# Antibody Substitutions Against a Bacterial MaoC-like Domain-Containing Protein

The target is a bacterial MaoC-like domain-containing protein, and the binder is an antibody Fv.

Target sequence: MKVRDMSQDSPVQMSFDVPRDARYFEDYVPGSCFQFGGVEVHQNEIIEFAAQFDPQPIHLDRDAAESGPFRGIIASGWHTIGLMMRLFVEHYLTSAASMASPGVDEVRWSVPVRPGDQLQVRITITEARPSRTKADRGLVHSFVEAVNQRDEVVASFKAMNIIGKRPSASRQ

Starting design, heavy and light chains, each numbered sequentially from its first residue: VH: EVQLVESGGGLIQPGGSLRLSCAASGLTVSSYQMSWVRQAPGKGLEWVSVIISPSLIHYADSVKGRFTISRDNSKNTLYLQMNSLRAEDTAVYYCARRKKNIFSWGQGTLVTVSS VL: DIQMTQSPSSLSASVGDRVTITCQASQDIYYYLNWYQQKPGKAPKLLIYDADKLHTGVPSRFSGSGSGTDFTFTISSLQPEDIATYYCQQTAKVPLTFGQGTRLEIK

This is the structural model for those sequences.
Amino acid sequence: MKVRDMSQDSPVQMSFDVPRDARYFEDYVPGSCFQFGGVEVHQNEIIEFAAQFDPQPIHLDRDAAESGPFRGIIASGWHTIGLMMRLFVEHYLTSAASMASPGVDEVRWSVPVRPGDQLQVRITITEARPSRTKADRGLVHSFVEAVNQRDEVVASFKAMNIIGKRPSASRQ
Amino acid sequence: EVQLVESGGGLIQPGGSLRLSCAASGLTVSSYQMSWVRQAPGKGLEWVSVIISPSLIHYADSVKGRFTISRDNSKNTLYLQMNSLRAEDTAVYYCARRKKNIFSWGQGTLVTVSS
Amino acid sequence: DIQMTQSPSSLSASVGDRVTITCQASQDIYYYLNWYQQKPGKAPKLLIYDADKLHTGVPSRFSGSGSGTDFTFTISSLQPEDIATYYCQQTAKVPLTFGQGTRLEIK
Repeated sequence: MKVRDMSQDSPVQMSFDVPRDARYFEDYVPGSCFQFGGVEVHQNEIIEFAAQFDPQPIHLDRDAAESGPFRGIIASGWHTIGLMMRLFVEHYLTSAASMASPGVDEVRWSVPVRPGDQLQVRITITEARPSRTKADRGLVHSFVEAVNQRDEVVASFKAMNIIGKRPSASRQ
Repeated sequence: EVQLVESGGGLIQPGGSLRLSCAASGLTVSSYQMSWVRQAPGKGLEWVSVIISPSLIHYADSVKGRFTISRDNSKNTLYLQMNSLRAEDTAVYYCARRKKNIFSWGQGTLVTVSS
Repeated sequence: DIQMTQSPSSLSASVGDRVTITCQASQDIYYYLNWYQQKPGKAPKLLIYDADKLHTGVPSRFSGSGSGTDFTFTISSLQPEDIATYYCQQTAKVPLTFGQGTRLEIK
């Protein structure tokens, strides 16, 4: 893998101070921005996913898709969200203290995803707030973007995660 | 090491337009939450706008519809396009970079809106 | 939007005095609060971040405390160079609002 100059195609990646298995609510600091990569999108996987979950011809039928408005097979939007979730879990979400998600908001698909695309996920923590009713946890809001090899945002959503606090009494 | 230099301020008539620039060195503007903060003469600090990502941009109600924040990654520069300027927009405008909860500030550029 | 209310609006104190400024948020911001010092004609200077953490190079006479909605900024022994206006800023949620400021003068 080639080491890249940060000025070429990546934002400065902020690192968590701790690995995923030692992250707690307090490690999710508002204003932090991360970019994690990557996954290549494969045509056979596009077709396989769509056959199960989004069986539209633009995702399945190579000949019909070639004649269509996208001039080739494109990935289901839901497949793209699944790839984003994989990267989210693999790099960002605590494995020690993740409790639940009350949902996601404002899912958007803005650029078609094609076979051969290389996707990274960019994640900004937009809010981190203690639970009003449960002292041992908080709610983290994240803005999650899938970014292709041309630095275009292809999809985005707003994530909410309930994450347990560090079991320490040292913070006010 | 980190340096933010604002420019483009000046005297302008009400209803006019002005574009502010914030040239950055020692950081990549596209990697951080970038803000404009203003301060009217003798007054407090007022947040104006933030760009978190190309898809996540916010404005203060007092400037919404008139001001546009943007950035140019090739020039490593943050911009504030100010249209339909009013007397109450008179202020020193600061550029600020957020890294977690630590903010780096420019020196400011003065915008005066006067007949 | 989260409103930040600072008290007092202005303050006079003697060199060596303990000075206290308070900041109240309109909703729970955990410890995501910064304190700034600003001298005339200068950009704000970060003193305290995350309620109680001293920024690099800031003298130890400055401190902060609090969480939730009520925050306190303290100068343990006022020095002549501390004449300035002080601002709190919440960093929990955009828009990142400021208190109205506290002007500090020497008697």

Nothing here is measured: the structures are computed, and each change in binding is a structure prediction model's own rating of that variant's interface.

## Heavy-chain R98H

What happens when the arginine at position 98, in the third heavy-chain CDR, becomes histidine?

R98H is predicted to diminish binding, so the starting design remains the baseline. Heavy-chain R98 hydrogen-bonds to the backbone of the target's P30 and lies against G31. H98 keeps neither contact, and the whole binder settles differently, with heavy-chain S53 losing its hydrogen bond to the target's E145. A likely reason is that histidine is shorter than arginine and usually uncharged, so it replaces that reach poorly.

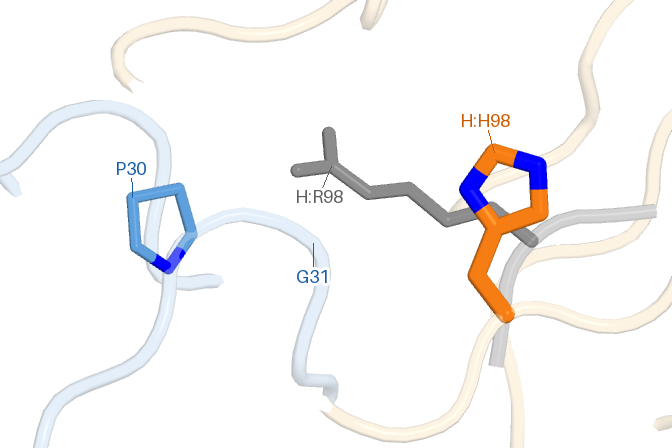
Close-up of heavy-chain R98H, with the old side chain gray, the new one orange and the target's P30 and G31 blue. In every panel, a dashed line is a polar contact in that particular model; a bond that most other predictions lack is treated as absent in the text.

## Heavy-chain Q33L with light-chain V94I

Two polar-to-greasy or greasy-to-greasier changes arrive together: Q33L in the first heavy-chain CDR and V94I in the third light-chain CDR. Does the added hydrophobic surface help?

Together they are predicted to diminish binding by a large margin, and the baseline stays put. Beforehand, heavy-chain Q33 only grazes the target's G31, and light-chain V94 makes no lasting contact. Afterwards the model cannot place either new side chain with confidence, so the contacts do not explain the loss, nor do they say which substitution matters more.

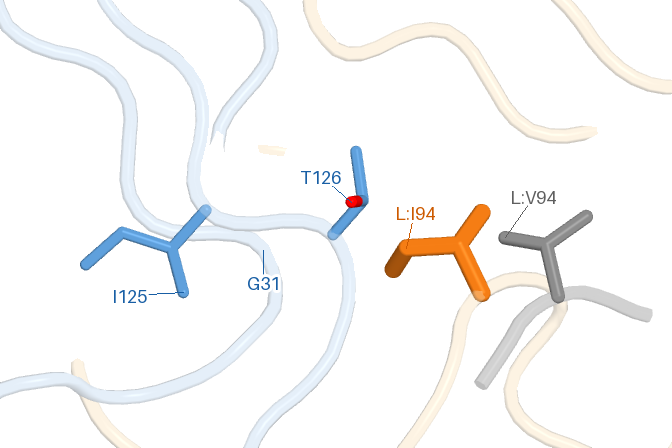
Close-up of light-chain V94I, with the target's G31, I125 and T126.

## Heavy-chain S55T with heavy-chain N101T

Threonine now enters twice, at position 55 in the second heavy-chain CDR and at position 101 in the third. What does it do at each site?

A boost in binding is predicted for the pair, and both substitutions pass into the new baseline. Heavy-chain S55 merely brushes the target's F143, E145 and V153, whereas T55 hydrogen-bonds to E145 and sits against V153. Threonine keeps serine's hydroxyl and adds a methyl group, which plausibly suits a neighborhood both acidic and greasy. Position 101 grazes V29 and P30 before and after, so its share of the gain is unknown. The gain also comes despite the loss of a salt bridge between heavy-chain K100 and the target's D17.

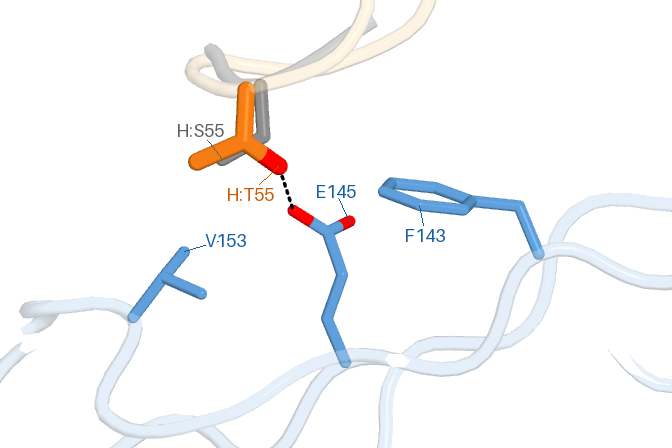
Close-up of heavy-chain S55T, with the target's F143, E145 and V153.

## Heavy-chain T55S with heavy-chain L56N

Suppose position 55 goes back to serine while its neighbor, leucine 56, becomes asparagine. Can this stretch of the second heavy-chain CDR do without its methyl group and its greasy side chain?

Binding is predicted to diminish greatly, and neither substitution is kept. S55 loses the hydrogen bond to the target's E145 and the contact with V153 that T55 has. N56 still touches F143, as L56 does, but a polar amide is probably a poorer partner for that aromatic ring than leucine. The round cannot divide the blame between the two.

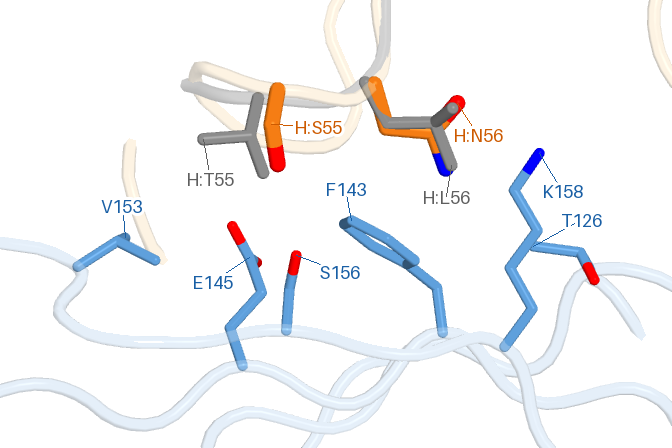
Close-up of heavy-chain T55S and L56N, with the target's T126, F143, E145, V153, S156 and K158.

## Light-chain V94I with light-chain L96I

V94I returns, this time beside L96I, also in the third light-chain CDR. Does isoleucine fare differently in this company?

This pair is predicted to boost binding, and both isoleucines join the baseline. Light-chain V94 has no lasting contact with the target; I94 forms a backbone-to-backbone hydrogen bond with T126 and rests against it. Isoleucine's extra bulk may help fill that spot. Position 96 touches nothing either way, so its role is open. Light-chain Y30 also gains a hydrogen bond to the target's E26, while light-chain K93 gives up a salt bridge with E127 but stays beside it.

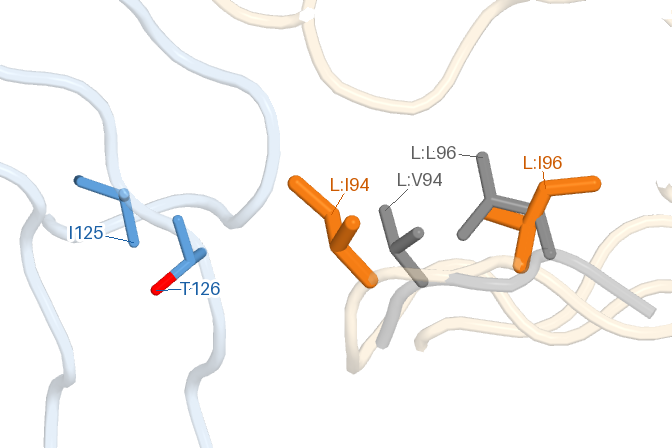
Close-up of light-chain V94I and L96I, with the target's I125 and T126.

## Light-chain K93Y

Lysine 93 sits next to isoleucine 94 in the third light-chain CDR. Could a tyrosine take its place?

Tested alone, K93Y is predicted to diminish binding, and the baseline keeps its lysine. Both side chains lie against the target's E127, so contact itself survives. What goes missing is the positive charge near an acidic residue, a reasonable explanation for the decline. Light-chain Y30 also loses its hydrogen bond to E26, and light-chain D28 its contact with P130.

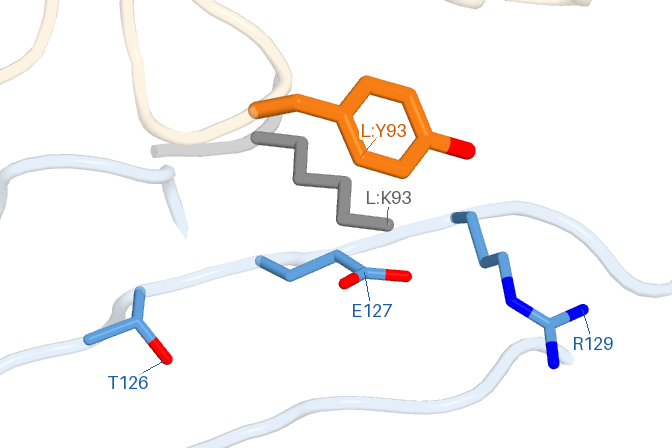
Close-up of light-chain K93Y, with the target's T126, E127 and R129.

## Heavy-chain S31L with heavy-chain T101V

Here two hydroxyl-bearing residues give way to hydrophobic ones: S31L in the first heavy-chain CDR and T101V in the third. Is the trade worthwhile?

The model expects much weaker binding, and the baseline is unchanged. Yet L31 gains a contact, resting on the target's P11 where S31 only brushes Q13, and position 101 still grazes V29 and P30. Heavy-chain K100 does lose its contact with M14, but that seems too little to account for so large a drop. The contacts leave this result mostly unexplained.

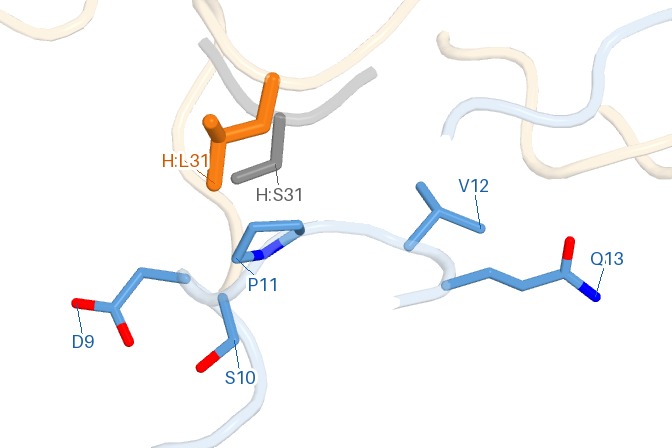
Close-up of heavy-chain S31L, with the target's D9, S10, P11, V12 and Q13.

## Heavy-chain T101N with light-chain I94V

What if two positions return to their starting residues, asparagine at heavy-chain 101 and valine at light-chain 94?

Binding is predicted to diminish by a large margin, so threonine and isoleucine stay in the baseline. V94 loses both the backbone hydrogen bond and the side-chain contact that I94 has with the target's T126, while N101 grazes V29 and P30 just as T101 does. The binder also shifts, costing heavy-chain S53 its hydrogen bond to E145 and heavy-chain R98 its contact with G31. The smaller valine may hold the light chain less well, though the pairing prevents certainty.

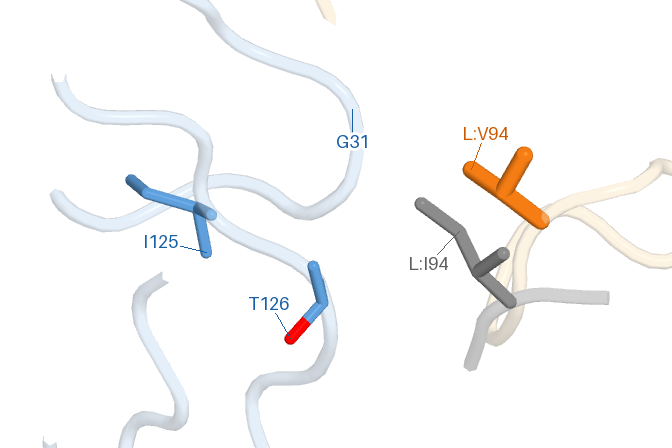
Close-up of light-chain I94V, with the target's G31, I125 and T126.

## Heavy-chain Q33L with heavy-chain H58L

Q33L comes back, now with isoleucine already at light-chain 94 and with H58L in the second heavy-chain CDR. Does leucine at position 33 find a place?

It appears to: the pair is predicted to boost binding, and both leucines enter the baseline. Heavy-chain Q33 only skims the target's G31, T124 and I125, while L33 settles firmly against G31 and T124. A nonpolar side chain plausibly suits this patch better than a polar amide. Position 58 reaches no target residue before or after, so any contribution from H58L is invisible in the contacts.

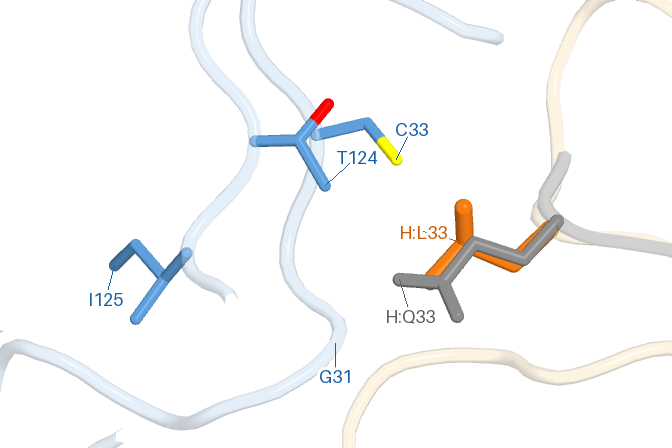
Close-up of heavy-chain Q33L, with the target's G31, C33, T124 and I125.

## Heavy-chain L56M with light-chain A92G

How much do two modest changes matter, L56M in the second heavy-chain CDR and A92G in the third light-chain CDR?

Hardly at all: predicted binding is about the same, and the baseline does not change. M56 lies against the target's F143 as L56 does, and G92 keeps the backbone-to-backbone hydrogen bond that A92 makes with A128. Methionine is also hydrophobic and similar in size to leucine, which fits the flat result.

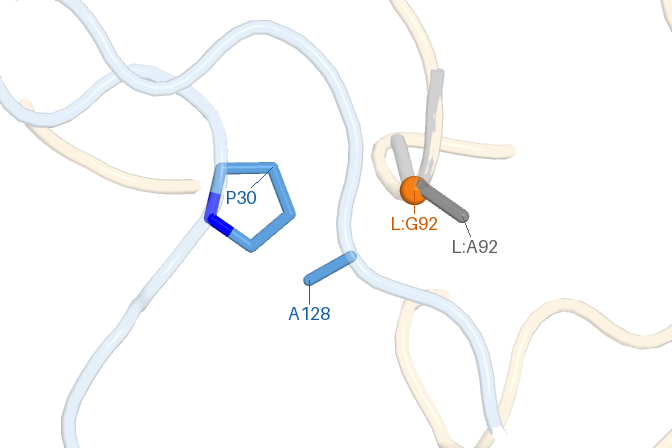
Close-up of light-chain A92G, with the target's P30 and A128.

## Heavy-chain V29I

Valine 29, in the first heavy-chain CDR, does not contact the target. Does a slightly larger isoleucine change anything?

V29I leaves predicted binding essentially level and is not carried forward. I29 reaches the target no more than V29 does. Several light-chain contacts with the target's R171 do appear, including a salt bridge from D52, but they bring no predicted benefit, and the contacts do not show why.

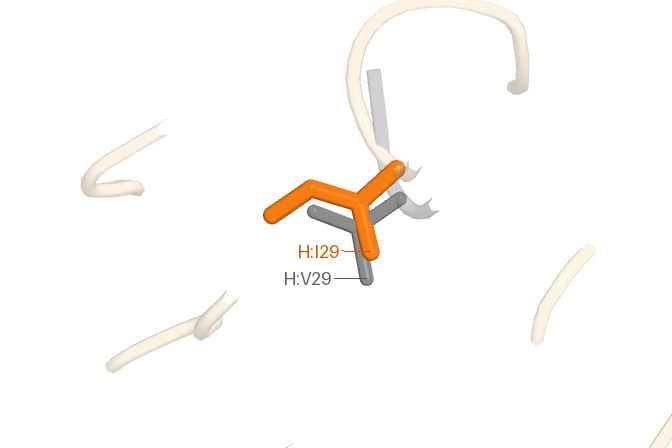
Close-up of heavy-chain V29I, where no target residue is close enough to be drawn.

## Heavy-chain K100F with light-chain T91L

Can the third CDRs take more hydrophobic bulk, with K100F on the heavy chain and T91L on the light chain?

The pair is predicted to diminish binding severely, and the baseline holds. Heavy-chain K100 lies against the target's M14 and V29; F100 ends up against E26 in a different overall pose. An uncharged aromatic ring is probably a poor match for that acidic residue. Light-chain T91 only skims P30, and L91 loses even that. The two effects cannot be separated.

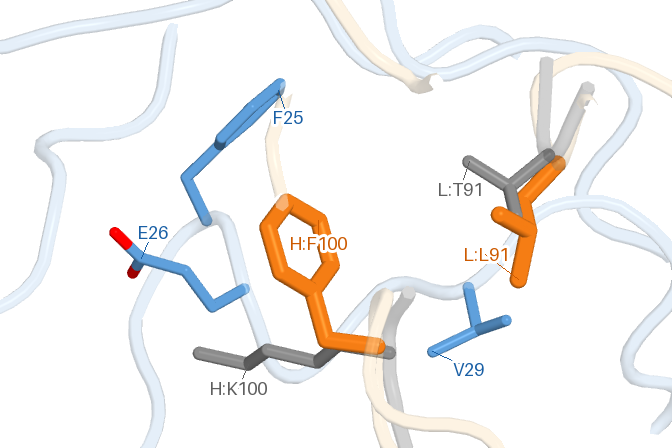
Close-up of heavy-chain K100F and light-chain T91L, the old binder laid onto the new pose, with the target's F25, E26 and V29.

## Heavy-chain L56R with light-chain Y32T

What follows when leucine 56 in the second heavy-chain CDR becomes arginine and tyrosine 32 in the first light-chain CDR becomes threonine?

A large loss of binding is predicted, and neither substitution is adopted. R56 still touches the target's F143, but its positive charge now lies near that of K158, and repulsion is a likely cost. Meanwhile T32 drops the contact that light-chain Y32 makes with P30. Either change could be responsible.

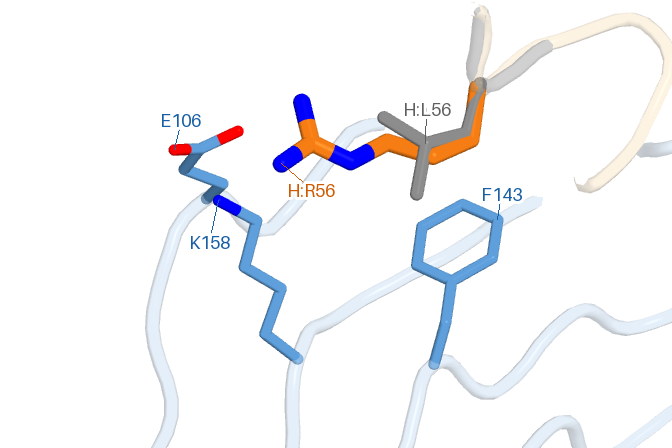
Close-up of heavy-chain L56R, with the target's E106, F143 and K158.

## Heavy-chain L56F with light-chain Y32M

The same two positions change again, to phenylalanine at heavy-chain 56 and methionine at light-chain 32. Do larger or more flexible hydrophobic residues serve better?

Far from boosting binding, they are predicted to diminish it sharply, and the baseline stands. F56 touches more of the target than L56 does, reaching T124 and T126 as well as F143. M32 swaps the P30 contact of Y32 for F25 and A128. But the binder shifts, and heavy-chain L33 loses T124 while S53 loses its hydrogen bond to E145. The bulkier ring may force that movement, though the pairing leaves this uncertain.

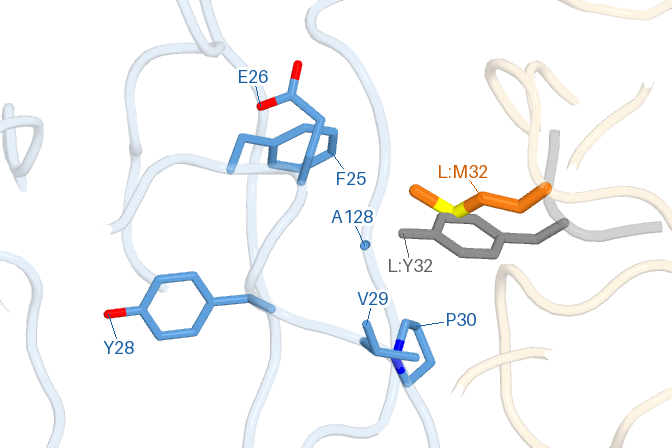
Close-up of light-chain Y32M, with the target's F25, E26, Y28, V29, P30 and A128.

## Heavy-chain L56M with light-chain I94P

L56M reappears, now paired with I94P in the third light-chain CDR. Can proline stand in for isoleucine?

The model predicts a steep drop in binding, so the baseline is retained. P94 loses the backbone hydrogen bond and the contact with the target's T126, and only grazes G31. Proline's backbone is less able to hydrogen-bond, which probably contributes. M56 moves from F143 to T124 as the binder shifts. Since L56M is harmless beside A92G, suspicion leans toward I94P without settling there.

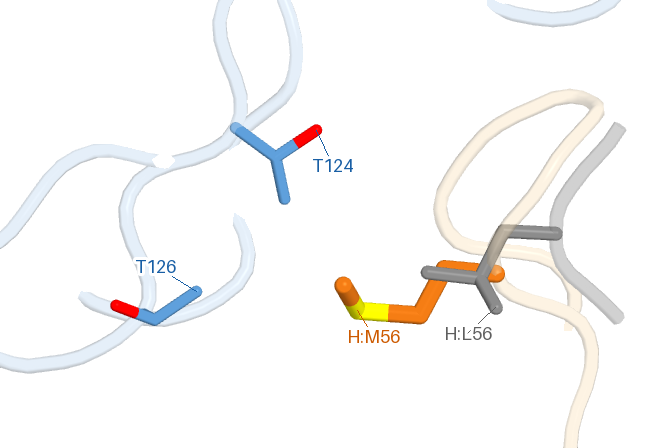
Close-up of heavy-chain L56M, the old binder laid onto the new pose, with the target's T124 and T126.

## Heavy-chain L33F with light-chain I94K

What if leucine 33 in the first heavy-chain CDR becomes phenylalanine while light-chain isoleucine 94 becomes lysine?

Binding is again predicted to diminish greatly, and both substitutions are dropped. F33 keeps L33's contacts with the target's G31 and T124. K94 merely skims T126, without the backbone hydrogen bond of I94, and light-chain Y30 loses its hydrogen bond to E26. A charged side chain probably suits the spot beside T126 less well than a greasy one, but F33 is not cleared.

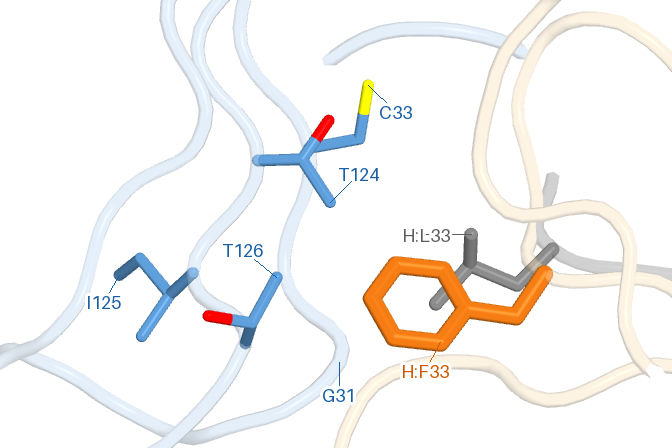
Close-up of heavy-chain L33F, with the target's G31, C33, T124, I125 and T126.

## Light-chain P95T

Proline 95, in the third light-chain CDR, makes no lasting contact with the target. Does threonine there make a difference?

On its own, P95T is predicted to boost binding, and it becomes part of the baseline. T95 does not touch the target either. Nearby, light-chain Q27 exchanges a hydrogen bond to the target's E127 for contact with R129, which hardly explains the gain. An indirect effect on the loop's shape is possible, but the contacts do not show one.

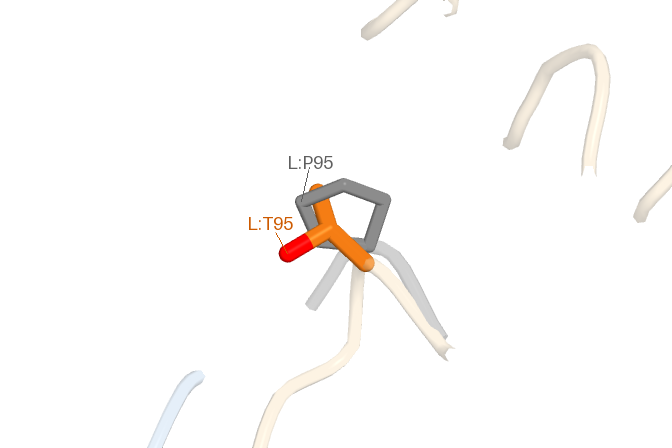
Close-up of light-chain P95T, where no target residue is close enough to be drawn.

## The resulting design

The best design overall is the one completed by P95T. It carries heavy-chain Q33L, S55T, H58L and N101T with light-chain V94I, P95T and L96I, and its predicted binding is far better than that of the start.

Best design, heavy and light chains: VH: EVQLVESGGGLIQPGGSLRLSCAASGLTVSSYLMSWVRQAPGKGLEWVSVIISPTLILYADSVKGRFTISRDNSKNTLYLQMNSLRAEDTAVYYCARRKKTIFSWGQGTLVTVSS VL: DIQMTQSPSSLSASVGDRVTITCQASQDIYYYLNWYQQKPGKAPKLLIYDADKLHTGVPSRFSGSGSGTDFTFTISSLQPEDIATYYCQQTAKITITFGQGTRLEIK

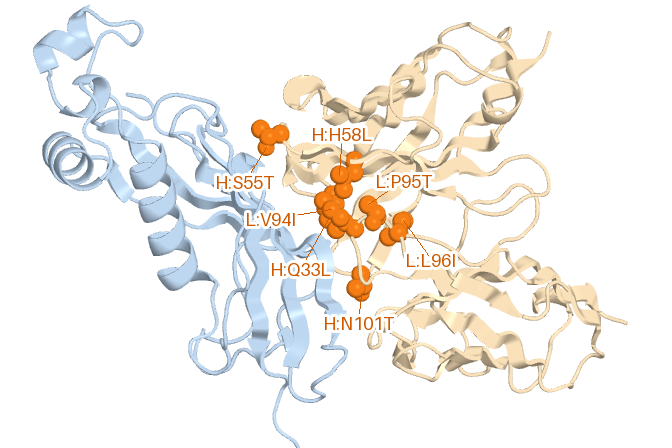
The whole final complex, with the target pale blue, the binder pale orange and the side chains that differ from the start as orange spheres.

## What this target wants from a binder

On the heavy chain, the predictions favor arginine at 98, which reaches the backbone of the target's P30; histidine does worse there. Leucine at 33 suits G31 and T124, though its benefit appears only in the later background and alongside H58L. Threonine at 55 suits E145 and V153, with serine at 53 also hydrogen-bonding to E145. Position 56, against F143, favors a medium-sized hydrophobic residue: leucine works and methionine is tolerated, while asparagine, arginine and phenylalanine all appear in poor pairs.

On the light chain, lysine at 93 suits acidic E127 better than tyrosine does. Isoleucine at 94 accompanies a backbone hydrogen bond to T126, and valine, proline and lysine all occur in pairs that lose it. Tyrosine at 30 serves E26, and tyrosine at 32 serves P30, where threonine and methionine fare poorly in company.

The predictions advise against removing positive charge near E127, adding it near K158, or assuming that more contact means better binding. Most of these lessons rest on paired substitutions, so they are leanings to test one at a time.